Client: How does an antibody grip a site where small polar loop residues lie beside strands carrying both hydrophobic and charged side chains? The target is UPF0235 protein Metlim_0128, from Methanomicrobiaceae.

Target sequence: MNLEDAVFKSGTGITITLDVSPGSKKTQFPSGYNEWRKAILCRISAPPVDGKANKEIERAVSDFFSIPKRNVSIISGQTSSLKRVLIEGIEPDRAVELLKSSINK

Starting antibody Fv: VH: EVQLVQSGAEVKKPGSSVKVSCKASGGNFRVQERSWVRQAPGQGLEWMGGILPVIEQINYAQKFQGRVTITADESTSTAYMELSSLRSEDTAVYYCARLNSEDYATMIWGQGTLVTVSS VL: NFMLTQPHSVSESPGKTVTISCTRSSGSIDSDSLYWYQQRPGSAPTTVIYRGTERVSGVPDRFSGSIDSSSNSASLTISGLKTEDEADYYCQSEDVLEDISVFGGGTKLTVL

This is the structural model for those sequences.
């Protein structure tokens, strides 16, 4: 599992690549890793293609990293299941550590 | 209401450059991509490139690589597109555009800037 | 680094159905990143379909989008044609990871 392939240093934080799936009763971030797409899996209740879904994702990512919601933004793929998310205020190594710990449980 | 307001029409000579501005009102300029799209008379839409200011990411269409420079000024919420070494084929309406953050479905387009290249 | 190919023009009578194709040259066509625009003379384009199949709010239900992965193409179908549908139509696809975008060549729809 090369989780580092989905996490990139960017300015004062990181960007991560998400592969978002609908149909969960509750939001799950992270919910796994897709090595083929080099993307962190995220499950949400809303379809991954509108503003409600994007806000649900931003909140889940904010909660997971303990980063204020205003510092979490979907910066590409707003209408796509494959998305890039900016998280300001965290270093790549720390983010990878948290993600690996959560996914390996 | 979000609007993209572009600079006015220009007449340029071949070999010169043009710089078109696109000022955003509303929205979160910093985290929103701005695309530049042109349309020559009677022709189709051509994506020229885009900028994502927050990460200083700039991408250009291969056709325009080396002639186009896209920049952004976060303090004025203004994006710029500069096209150099102008030819008559560059006569077109130049649009800036971005995804509408209210619906994540539609594009917000600037009013367009006519650039005419003639001797 | 791909192209989207559309027919240059299509025409059909009021009340009939027309389909405009958009074929991707390389890589798999993906509904998530595919849009259809309508453009009338002198105006900026307006979005009619996003995510390959979803109508923008306010667009009549006689407009529909579809994806055919076997032919690597998208289609815009307009049923019950009205004279007001006469316009240029463009498909567009984005590559989220490369942050590039491509427009199809455009299709002039004439309603006779």
């Amino acid at each position: 599992m090369n989780l580092e392939d989905a996490v990139f240093k960017s300015g004062t934080g990181i960007t991560i690549t998400l592969d978002v799936s609908p149909g969960s009763k509750k939001t799950q971030f992270p919910s796994g890793y897709n090595e083929w797409r080099k993307a962190i899996l995220c499950r949400i209740s809303a379809p991954p293609v509108d503003g409600k879904a994007n806000k649900e994702i931003e909140r889940a990512v904010s909660d997971f990293f303990s980063i204020p919601k205003r510092n979490v933004s979907i910066i590409s793929g707003q209408t796509s299941s494959l998305k890039r998310v900016l998280i300001e205020g965290i270093e790549p190594d720390r983010a990878v550590e948290l993600l690996k710990s959560s996914i390996n449980k | 209401e979000v609007q993209l307001v572009q600079s006015g029409a220009e007449v340029k000579k071949p070999g010169s450059s043009v710089k078109v501005s696109c000022k955003a009102s509303g929205g979160n300029f910093r985290v929103q991509e701005r695309s530049w799209v042109r349309q020559a008379p009677g022709q189709g839409l051509e994506w020229m490139g885009g900028i994502l200011p927050v990460i200083e990411q700039i991408n250009y269409a291969q056709k325009f690589q080396g002639r186009v420079t896209i920049t952004a000024d976060e303090s004025t919420s203004t994006a710029y597109m500069e096209l150099s070494s102008l030819r008559s084929e560059d006569t077109a309406v130049y649009y800036c555009a971005r995804l509408n953050s209210e619906d994540y479905a539609t594009m917000i387009w600037g009013q367009g800037t006519l650039v005419t290249v003639s001797s | 680094n791909f192209m989207l190919t559309q027919p240059h023009s299509v025409s059909e009578s009021p009340g009939k159905t027309v389909t405009i194709s958009c074929t991707r040259s390389s890589g798999s066509i993906d509904s998530d990143s595919l849009y259809w625009y309508q453009q009338r003379p002198g105006s900026a384009p307006t979005t009619v379909i996003y995510r390959g199949t979803e109508r923008v709010s306010g667009v009549p239900d006689r407009f529909s989008g579809s994806i055919d992965s076997s032919s690597n193409s998208a289609s815009l179908t307009i049923s019950g044609l009205k004279t007001e549908d006469e316009a240029d139509y463009y498909c567009q696809s984005e590559d989220v990871l490369e942050d590039i975008s491509v427009f199809g060549g455009g299709t002039k729809l004439t309603v006779l």

Consultant: It has to cover the hydrophobic surface while giving buried polar groups partners to replace water. All structures and outcomes here are a structural model's predictions, plausible but untested by experiment. Numbering runs sequentially along each chain, and residues without a chain label are the target's. Each trial is compared with the working design, the best so far.

Client: What happens with heavy-chain Val54→Leu / heavy-chain Ile55→Leu / light-chain Leu97→Tyr?

Consultant: Predicted binding is reduced, so the start remains the working design. The original side chains rest against the target's hydrophobic Leu86, Ile75 and Leu82, respectively. The new shapes may fit that patch poorly, but the variant has no reliable pose to show which is responsible.

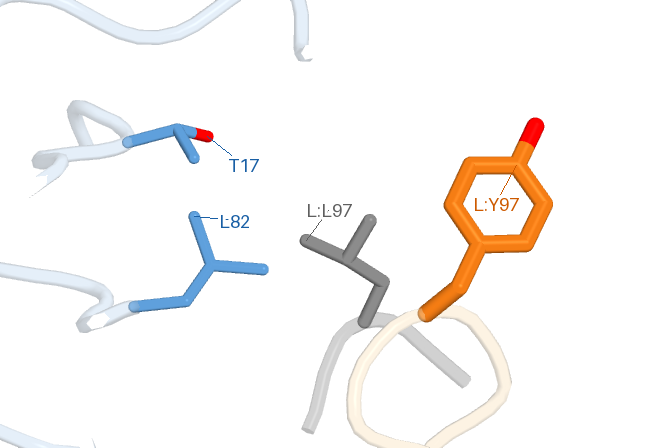
Light-chain Leu97→Tyr is overlaid on the earlier pose, with the old side chain gray, the new one orange, and target Thr17 and Leu82 blue. Dashes in these pictures mark polar contacts in a single prediction; only those that persist from model to model count as bonds in the text.

Client: And heavy-chain Tyr104→Trp / light-chain Tyr35→Phe / light-chain Tyr50→Gly?

Consultant: This ranks lower and is dropped. Heavy-chain Tyr104 lies against Gly51, Asn54 and Gln78, light-chain Tyr35 hydrogen-bonds to Thr79, and light-chain Tyr50 grazes Val49. Phenylalanine lacks the hydroxyl for that bond, which is one possible cost, though the variant's placement is uncertain.

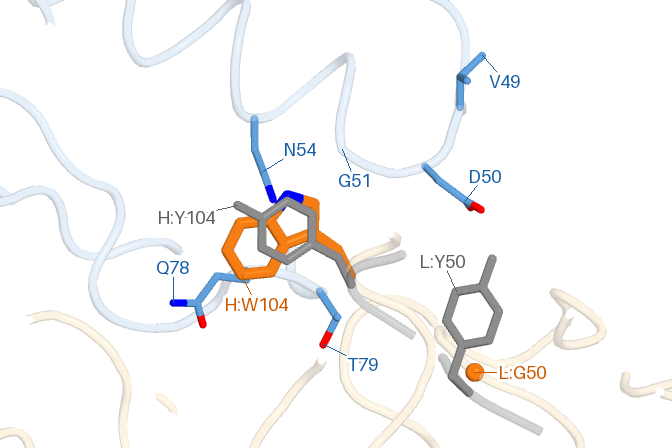
Heavy-chain Tyr104→Trp and light-chain Tyr50→Gly appear with target Val49, Gly51, Asn54 and Gln78.

Client: What about light-chain Val96→Gln / light-chain Leu97→Trp?

Consultant: Predicted binding is essentially unchanged, and the working design stays. Valine sits against Ser76 and Gly77, whereas glutamine only brushes Ser80 and Leu82. Tryptophan keeps leucine's contact with Leu82, suggesting that this part of CDR-L3 has room for bulk.

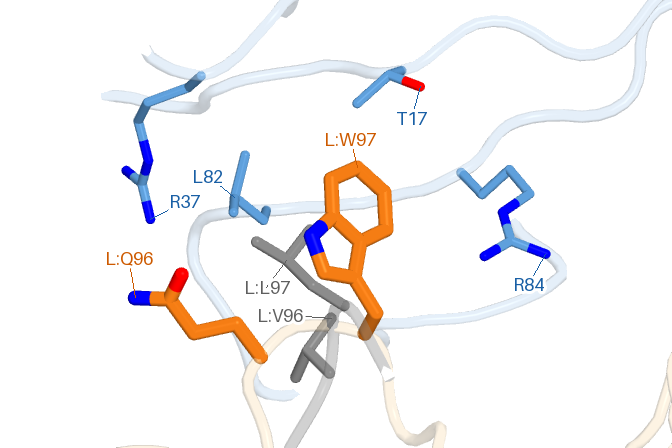
Light-chain Val96→Gln / Leu97→Trp is shown near target Arg37, Leu82 and Arg84, with the old binder overlaid on the new pose.

Client: How does heavy-chain Arg30→Trp / light-chain Asp32→Pro / light-chain Arg51→Tyr fare?

Consultant: It is less likely to bind, by the model, and is set aside. Tryptophan cannot replace heavy-chain Arg30's salt bridge to Glu88, nor proline the hydrogen bonds from light-chain Asp32 to Ser81. Light-chain Arg51 only skims Val49 and Thr79. With no dependable new pose, blaming the polar losses is an inference.

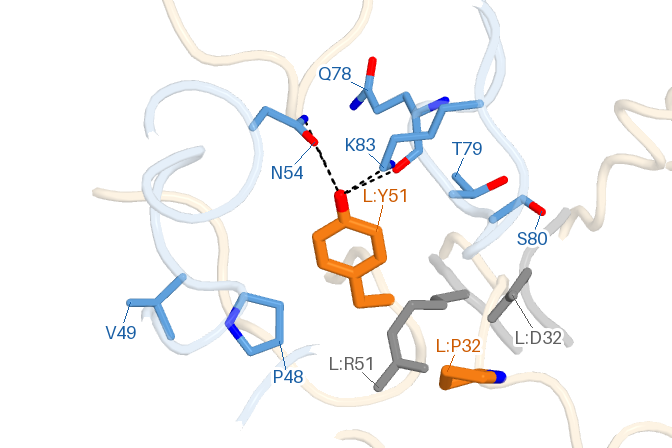
Light-chain Arg51→Tyr / Asp32→Pro appears with target Val49, Thr79 and Ser80.

Client: And light-chain Asp32→Tyr / light-chain Val96→Gln?

Consultant: The pair ranks lower, has no clear placement, and is discarded. The same glutamine is tolerated in the earlier pairing, so suspicion falls on tyrosine. Its ring may be a poor substitute for a compact CDR-L1 carboxylate beside Ser80 and Ser81.

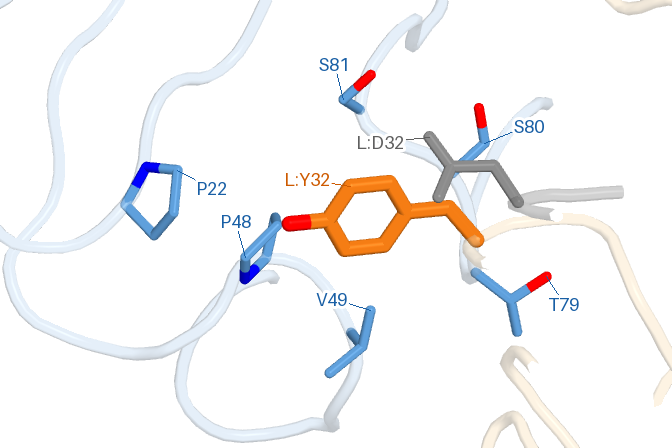
Light-chain Asp32→Tyr is drawn with target Thr79, Ser80 and Ser81.

Client: What of heavy-chain Gln57→Ser / heavy-chain Leu99→Ile / light-chain Asp32→Leu?

Consultant: Predicted binding is reduced, so none is kept. Serine may be too short for glutamine's hydrogen bond to Arg84, isoleucine reshapes a side chain lying against Gln78, and leucine's side chain cannot hydrogen-bond to Ser81. The pose is too uncertain to separate these possibilities.

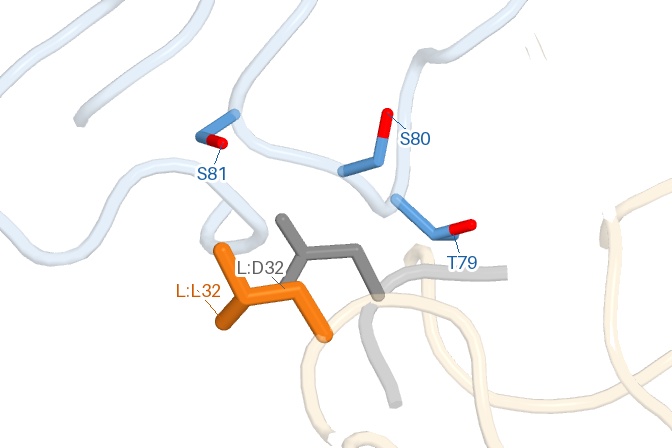
Light-chain Asp32→Leu appears beside target Thr79, Ser80 and Ser81.

Client: What does light-chain Leu97→Arg do?

Consultant: It ranks higher and becomes the working design. The residue trades hydrophobic contact with Leu82 for a hydrogen bond to the backbone of Arg37, and heavy-chain Leu99 gains contact with Thr79. Arginine's length and polar tip probably give it access to a partner unavailable to leucine.

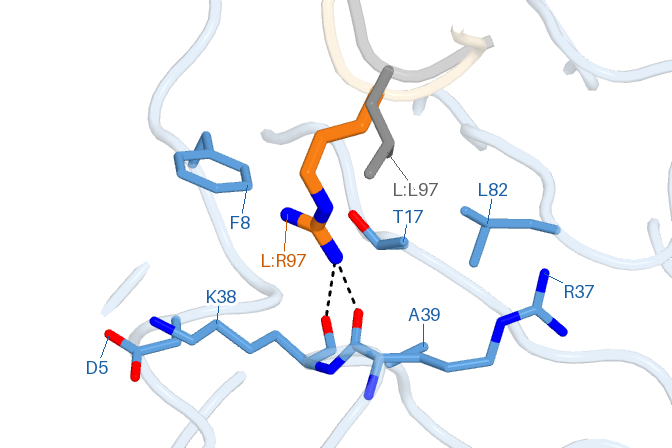
Light-chain Leu97→Arg is shown with target Arg37, Lys38 and Leu82.

Client: And light-chain Asp32→Ser / light-chain Tyr35→Leu / light-chain Arg97→Glu?

Consultant: Predicted binding is greatly reduced, and the working design stands. The replaced side chains hydrogen-bond to Ser81, Thr79 and the Arg37 backbone, respectively. Serine is shorter, leucine is nonpolar, and glutamate cannot donate as arginine does. Those bonds may fail together, though no trustworthy pose confirms it.

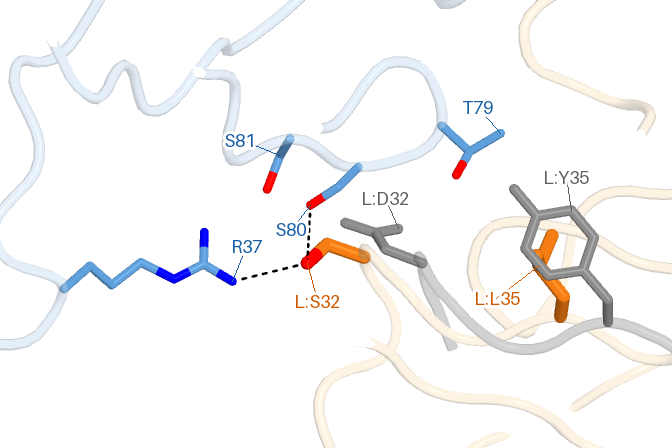
Light-chain Asp32→Ser / Tyr35→Leu appears with target Arg37, Thr79, Ser80 and Ser81.

Client: How about heavy-chain Arg30→His / heavy-chain Leu99→Ser / light-chain Asp99→Trp?

Consultant: By the model, this is less likely to bind, and it is dropped. It removes the charged partners of Glu88 and Arg84 and shrinks the CDR-H3 leucine that meets Gln78 and Thr79. Any of these could matter, and the new geometry is unresolved.

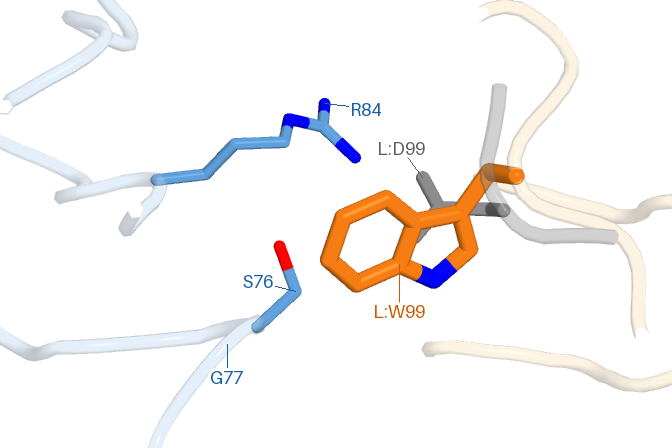
Light-chain Asp99→Trp is overlaid on the earlier pose near target Ser76, Gly77 and Arg84.

Client: What comes of light-chain Asp95→Glu?

Consultant: It ranks about the same and is not adopted. Neither residue makes a lasting target contact, so lengthening the side chain while keeping its charge plausibly matters little.

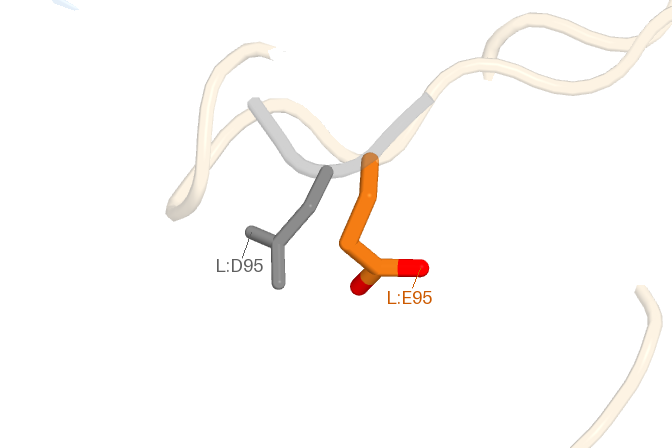
Light-chain Asp95→Glu is shown with no target residue close enough to draw.

Client: And heavy-chain Gln32→Phe / heavy-chain Leu52→Ile / light-chain Arg97→Leu?

Consultant: Predicted binding is greatly improved, and all three carry forward. In CDR-H1, phenylalanine lies against Gln78, where glutamine has no steady contact. Heavy-chain Ile52 only grazes Ile75 and Arg84, while light-chain Leu97 gives up the Arg37 bond and returns to Leu82. Elsewhere, heavy-chain Ile55 gains Leu86, and heavy-chain Tyr104 gains Asp50 and Thr79.

Since the light chain simply reverts, the advance over the start comes from the heavy-chain pair. A flat ring covering Gln78 is an attractive explanation, but it is not isolated.

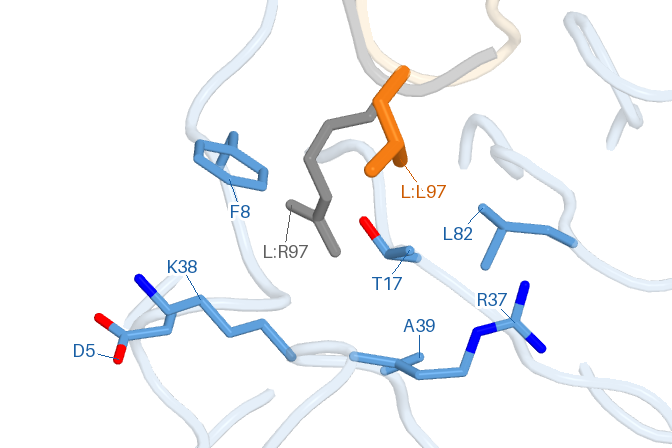
Light-chain Arg97→Leu appears with target Arg37, Lys38 and Leu82.

Client: What happens with light-chain Asp32→Asn?

Consultant: It ranks lower, so aspartate stays. Aspartate nestles against Ser80 and hydrogen-bonds to both Ser80 and Ser81, including the latter's backbone. Asparagine retains only a bond to Ser81. Their sizes are similar, which suggests that this loop prefers a charged group accepting through both oxygens.

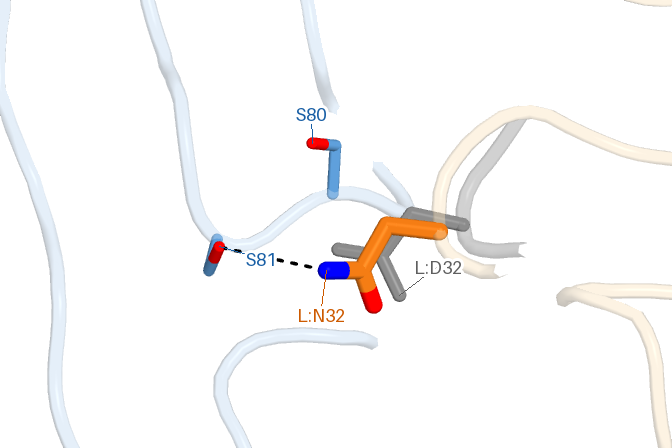
Light-chain Asp32→Asn is drawn beside target Ser80 and Ser81.

Client: And heavy-chain Phe32→Gln / light-chain Leu97→Ile?

Consultant: This is far less likely to bind, by the model, and is rejected. Isoleucine still meets Leu82, but glutamine loses the ring's contact with Gln78. Heavy-chain Val31 and heavy-chain Ile55 lose Ile75, while heavy-chain Tyr104 exchanges Thr79 for Asn54. The phenylalanine may therefore support neighboring contacts, although the isoleucine could contribute to the decline.

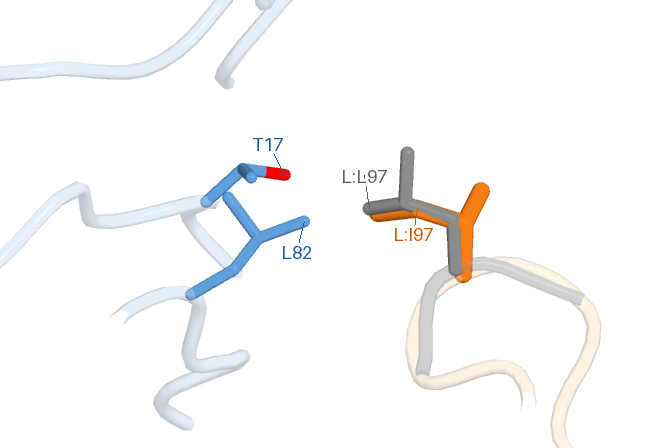
Light-chain Leu97→Ile appears with target Thr17 and Leu82.

Client: What about heavy-chain Arg34→Ile / light-chain Arg51→Val?

Consultant: The pair ranks higher and enters the working design. Heavy-chain position 34 has no steady target contact either way. In CDR-L2, valine lies against Val49 and Thr79 but lacks arginine's bond to the Thr79 backbone. Light-chain Ser33 gains a hydrogen bond to Thr79, and heavy-chain Ile52 settles against Ile75. However, heavy-chain Tyr104 loses Thr79, and light-chain Val96 loses its backbone bond to Ser76. These mixed changes do not clearly explain the gain.

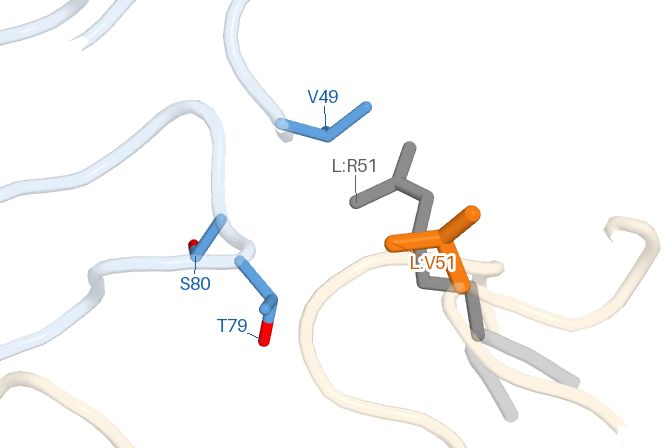
Light-chain Arg51→Val is shown with target Val49, Thr79 and Ser80.

Client: How does heavy-chain Arg30→Lys / heavy-chain Leu99→Asn / light-chain Asp32→Tyr fare?

Consultant: Predicted binding is sharply reduced, and nothing carries forward. Lysine keeps a positive charge for Glu88, but asparagine puts a polar group where leucine meets Gln78 and Thr79, and tyrosine removes the carboxylate serving Ser80 and Ser81. Without a reliable pose, their shares remain unknown.

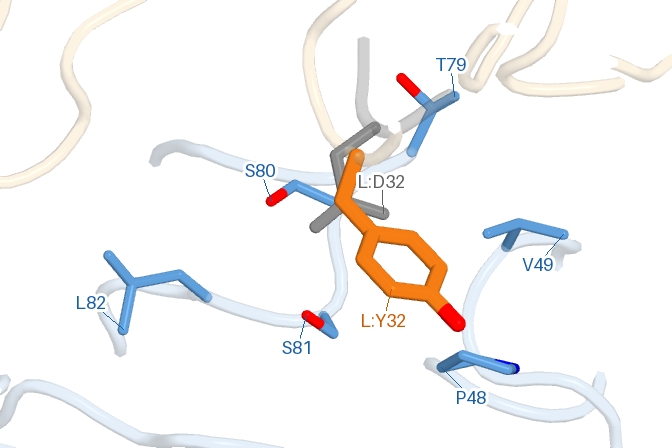
Light-chain Asp32→Tyr appears with target Val49, Thr79, Ser80 and Ser81.

Client: And light-chain Asp32→Gln?

Consultant: It ranks lower, so aspartate is retained. Glutamine still bonds to Ser81 and adds a bond from its own backbone to Thr79, but the Ser80 hydrogen bond disappears. Heavy-chain Leu99 and light-chain Ser33 also lose Thr79. As with asparagine, a neutral amide seems a poorer match for this loop.

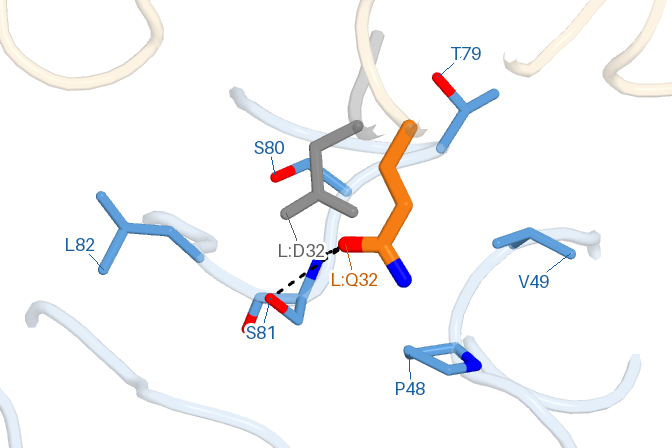
Light-chain Asp32→Gln is drawn with target Thr79, Ser80 and Ser81.

Client: What of heavy-chain Gln57→Glu / light-chain Val51→Arg / light-chain Asp99→Ile?

Consultant: This is more likely to bind, by the model, and is kept. Glutamate turns a hydrogen bond with Arg84 into a salt bridge. Light-chain Ile99 makes no steady contact, giving up aspartate's links to Arg84 and Ser76, so the acidic partner of Arg84 effectively switches chains.

Light-chain Arg51 regains its bond to the Thr79 backbone, heavy-chain Tyr104 recovers Thr79, and light-chain Val96 bonds to Ser76 and meets Lys83. Heavy-chain Ile52 loses Ile75, and light-chain Ser33 loses Thr79. The relocated salt bridge may help, but no mutation is tested alone.

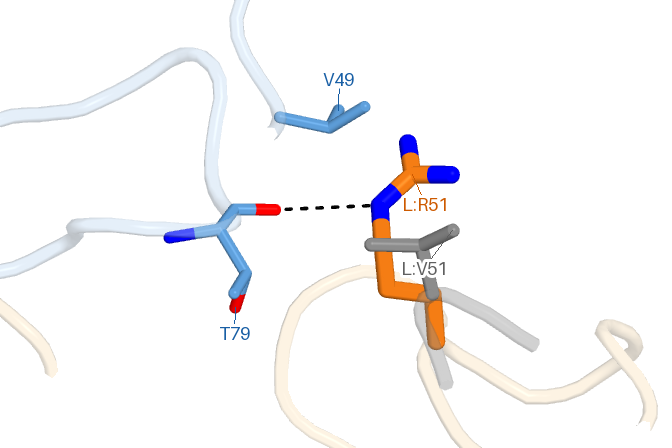
Light-chain Val51→Arg appears beside target Val49 and Thr79.

Client: Which design is best overall?

Consultant: This working design, which ranks far higher than the start and has a confidently predicted interface. Its net mutations are heavy-chain Gln32→Phe / Arg34→Ile / Leu52→Ile / Gln57→Glu and light-chain Asp99→Ile.

Final sequence: VH: EVQLVQSGAEVKKPGSSVKVSCKASGGNFRVFEISWVRQAPGQGLEWMGGIIPVIEEINYAQKFQGRVTITADESTSTAYMELSSLRSEDTAVYYCARLNSEDYATMIWGQGTLVTVSS VL: NFMLTQPHSVSESPGKTVTISCTRSSGSIDSDSLYWYQQRPGSAPTTVIYRGTERVSGVPDRFSGSIDSSSNSASLTISGLKTEDEADYYCQSEDVLEIISVFGGGTKLTVL

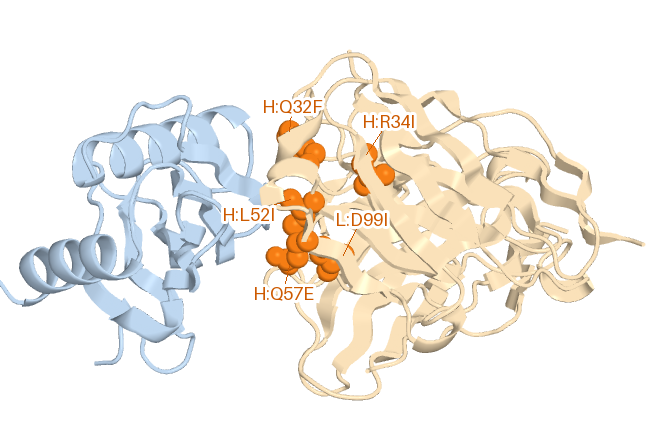
The whole final complex shows the target in pale blue and the binder in pale orange, with side chains that differ from the start as orange spheres.

Client: What does this target want from a binder?

Consultant: The predictions most clearly favor a short carboxylate, light-chain Asp32, at Ser80 and Ser81. They also favor designs with aromatic rings around Gln78, from heavy-chain Phe32 and heavy-chain Tyr104, and compact hydrophobic residues at heavy-chain positions 31, 54 and 55 over Ile75 and Leu86. Heavy-chain Arg30 and heavy-chain Glu57 supply opposite charges for Glu88 and Arg84, while heavy-chain Leu99, light-chain Arg51 and light-chain Val96 hold the stretch from Ser76 to Thr79. Most of these preferences rest on combined mutations.

Light-chain position 97 is more permissive, accommodating leucine against Leu82 or arginine reaching Arg37. The predictions argue against replacing light-chain Asp32, even with an amide, and against combinations that strip the ring from Gln78 or leave the target's charged residues without partners.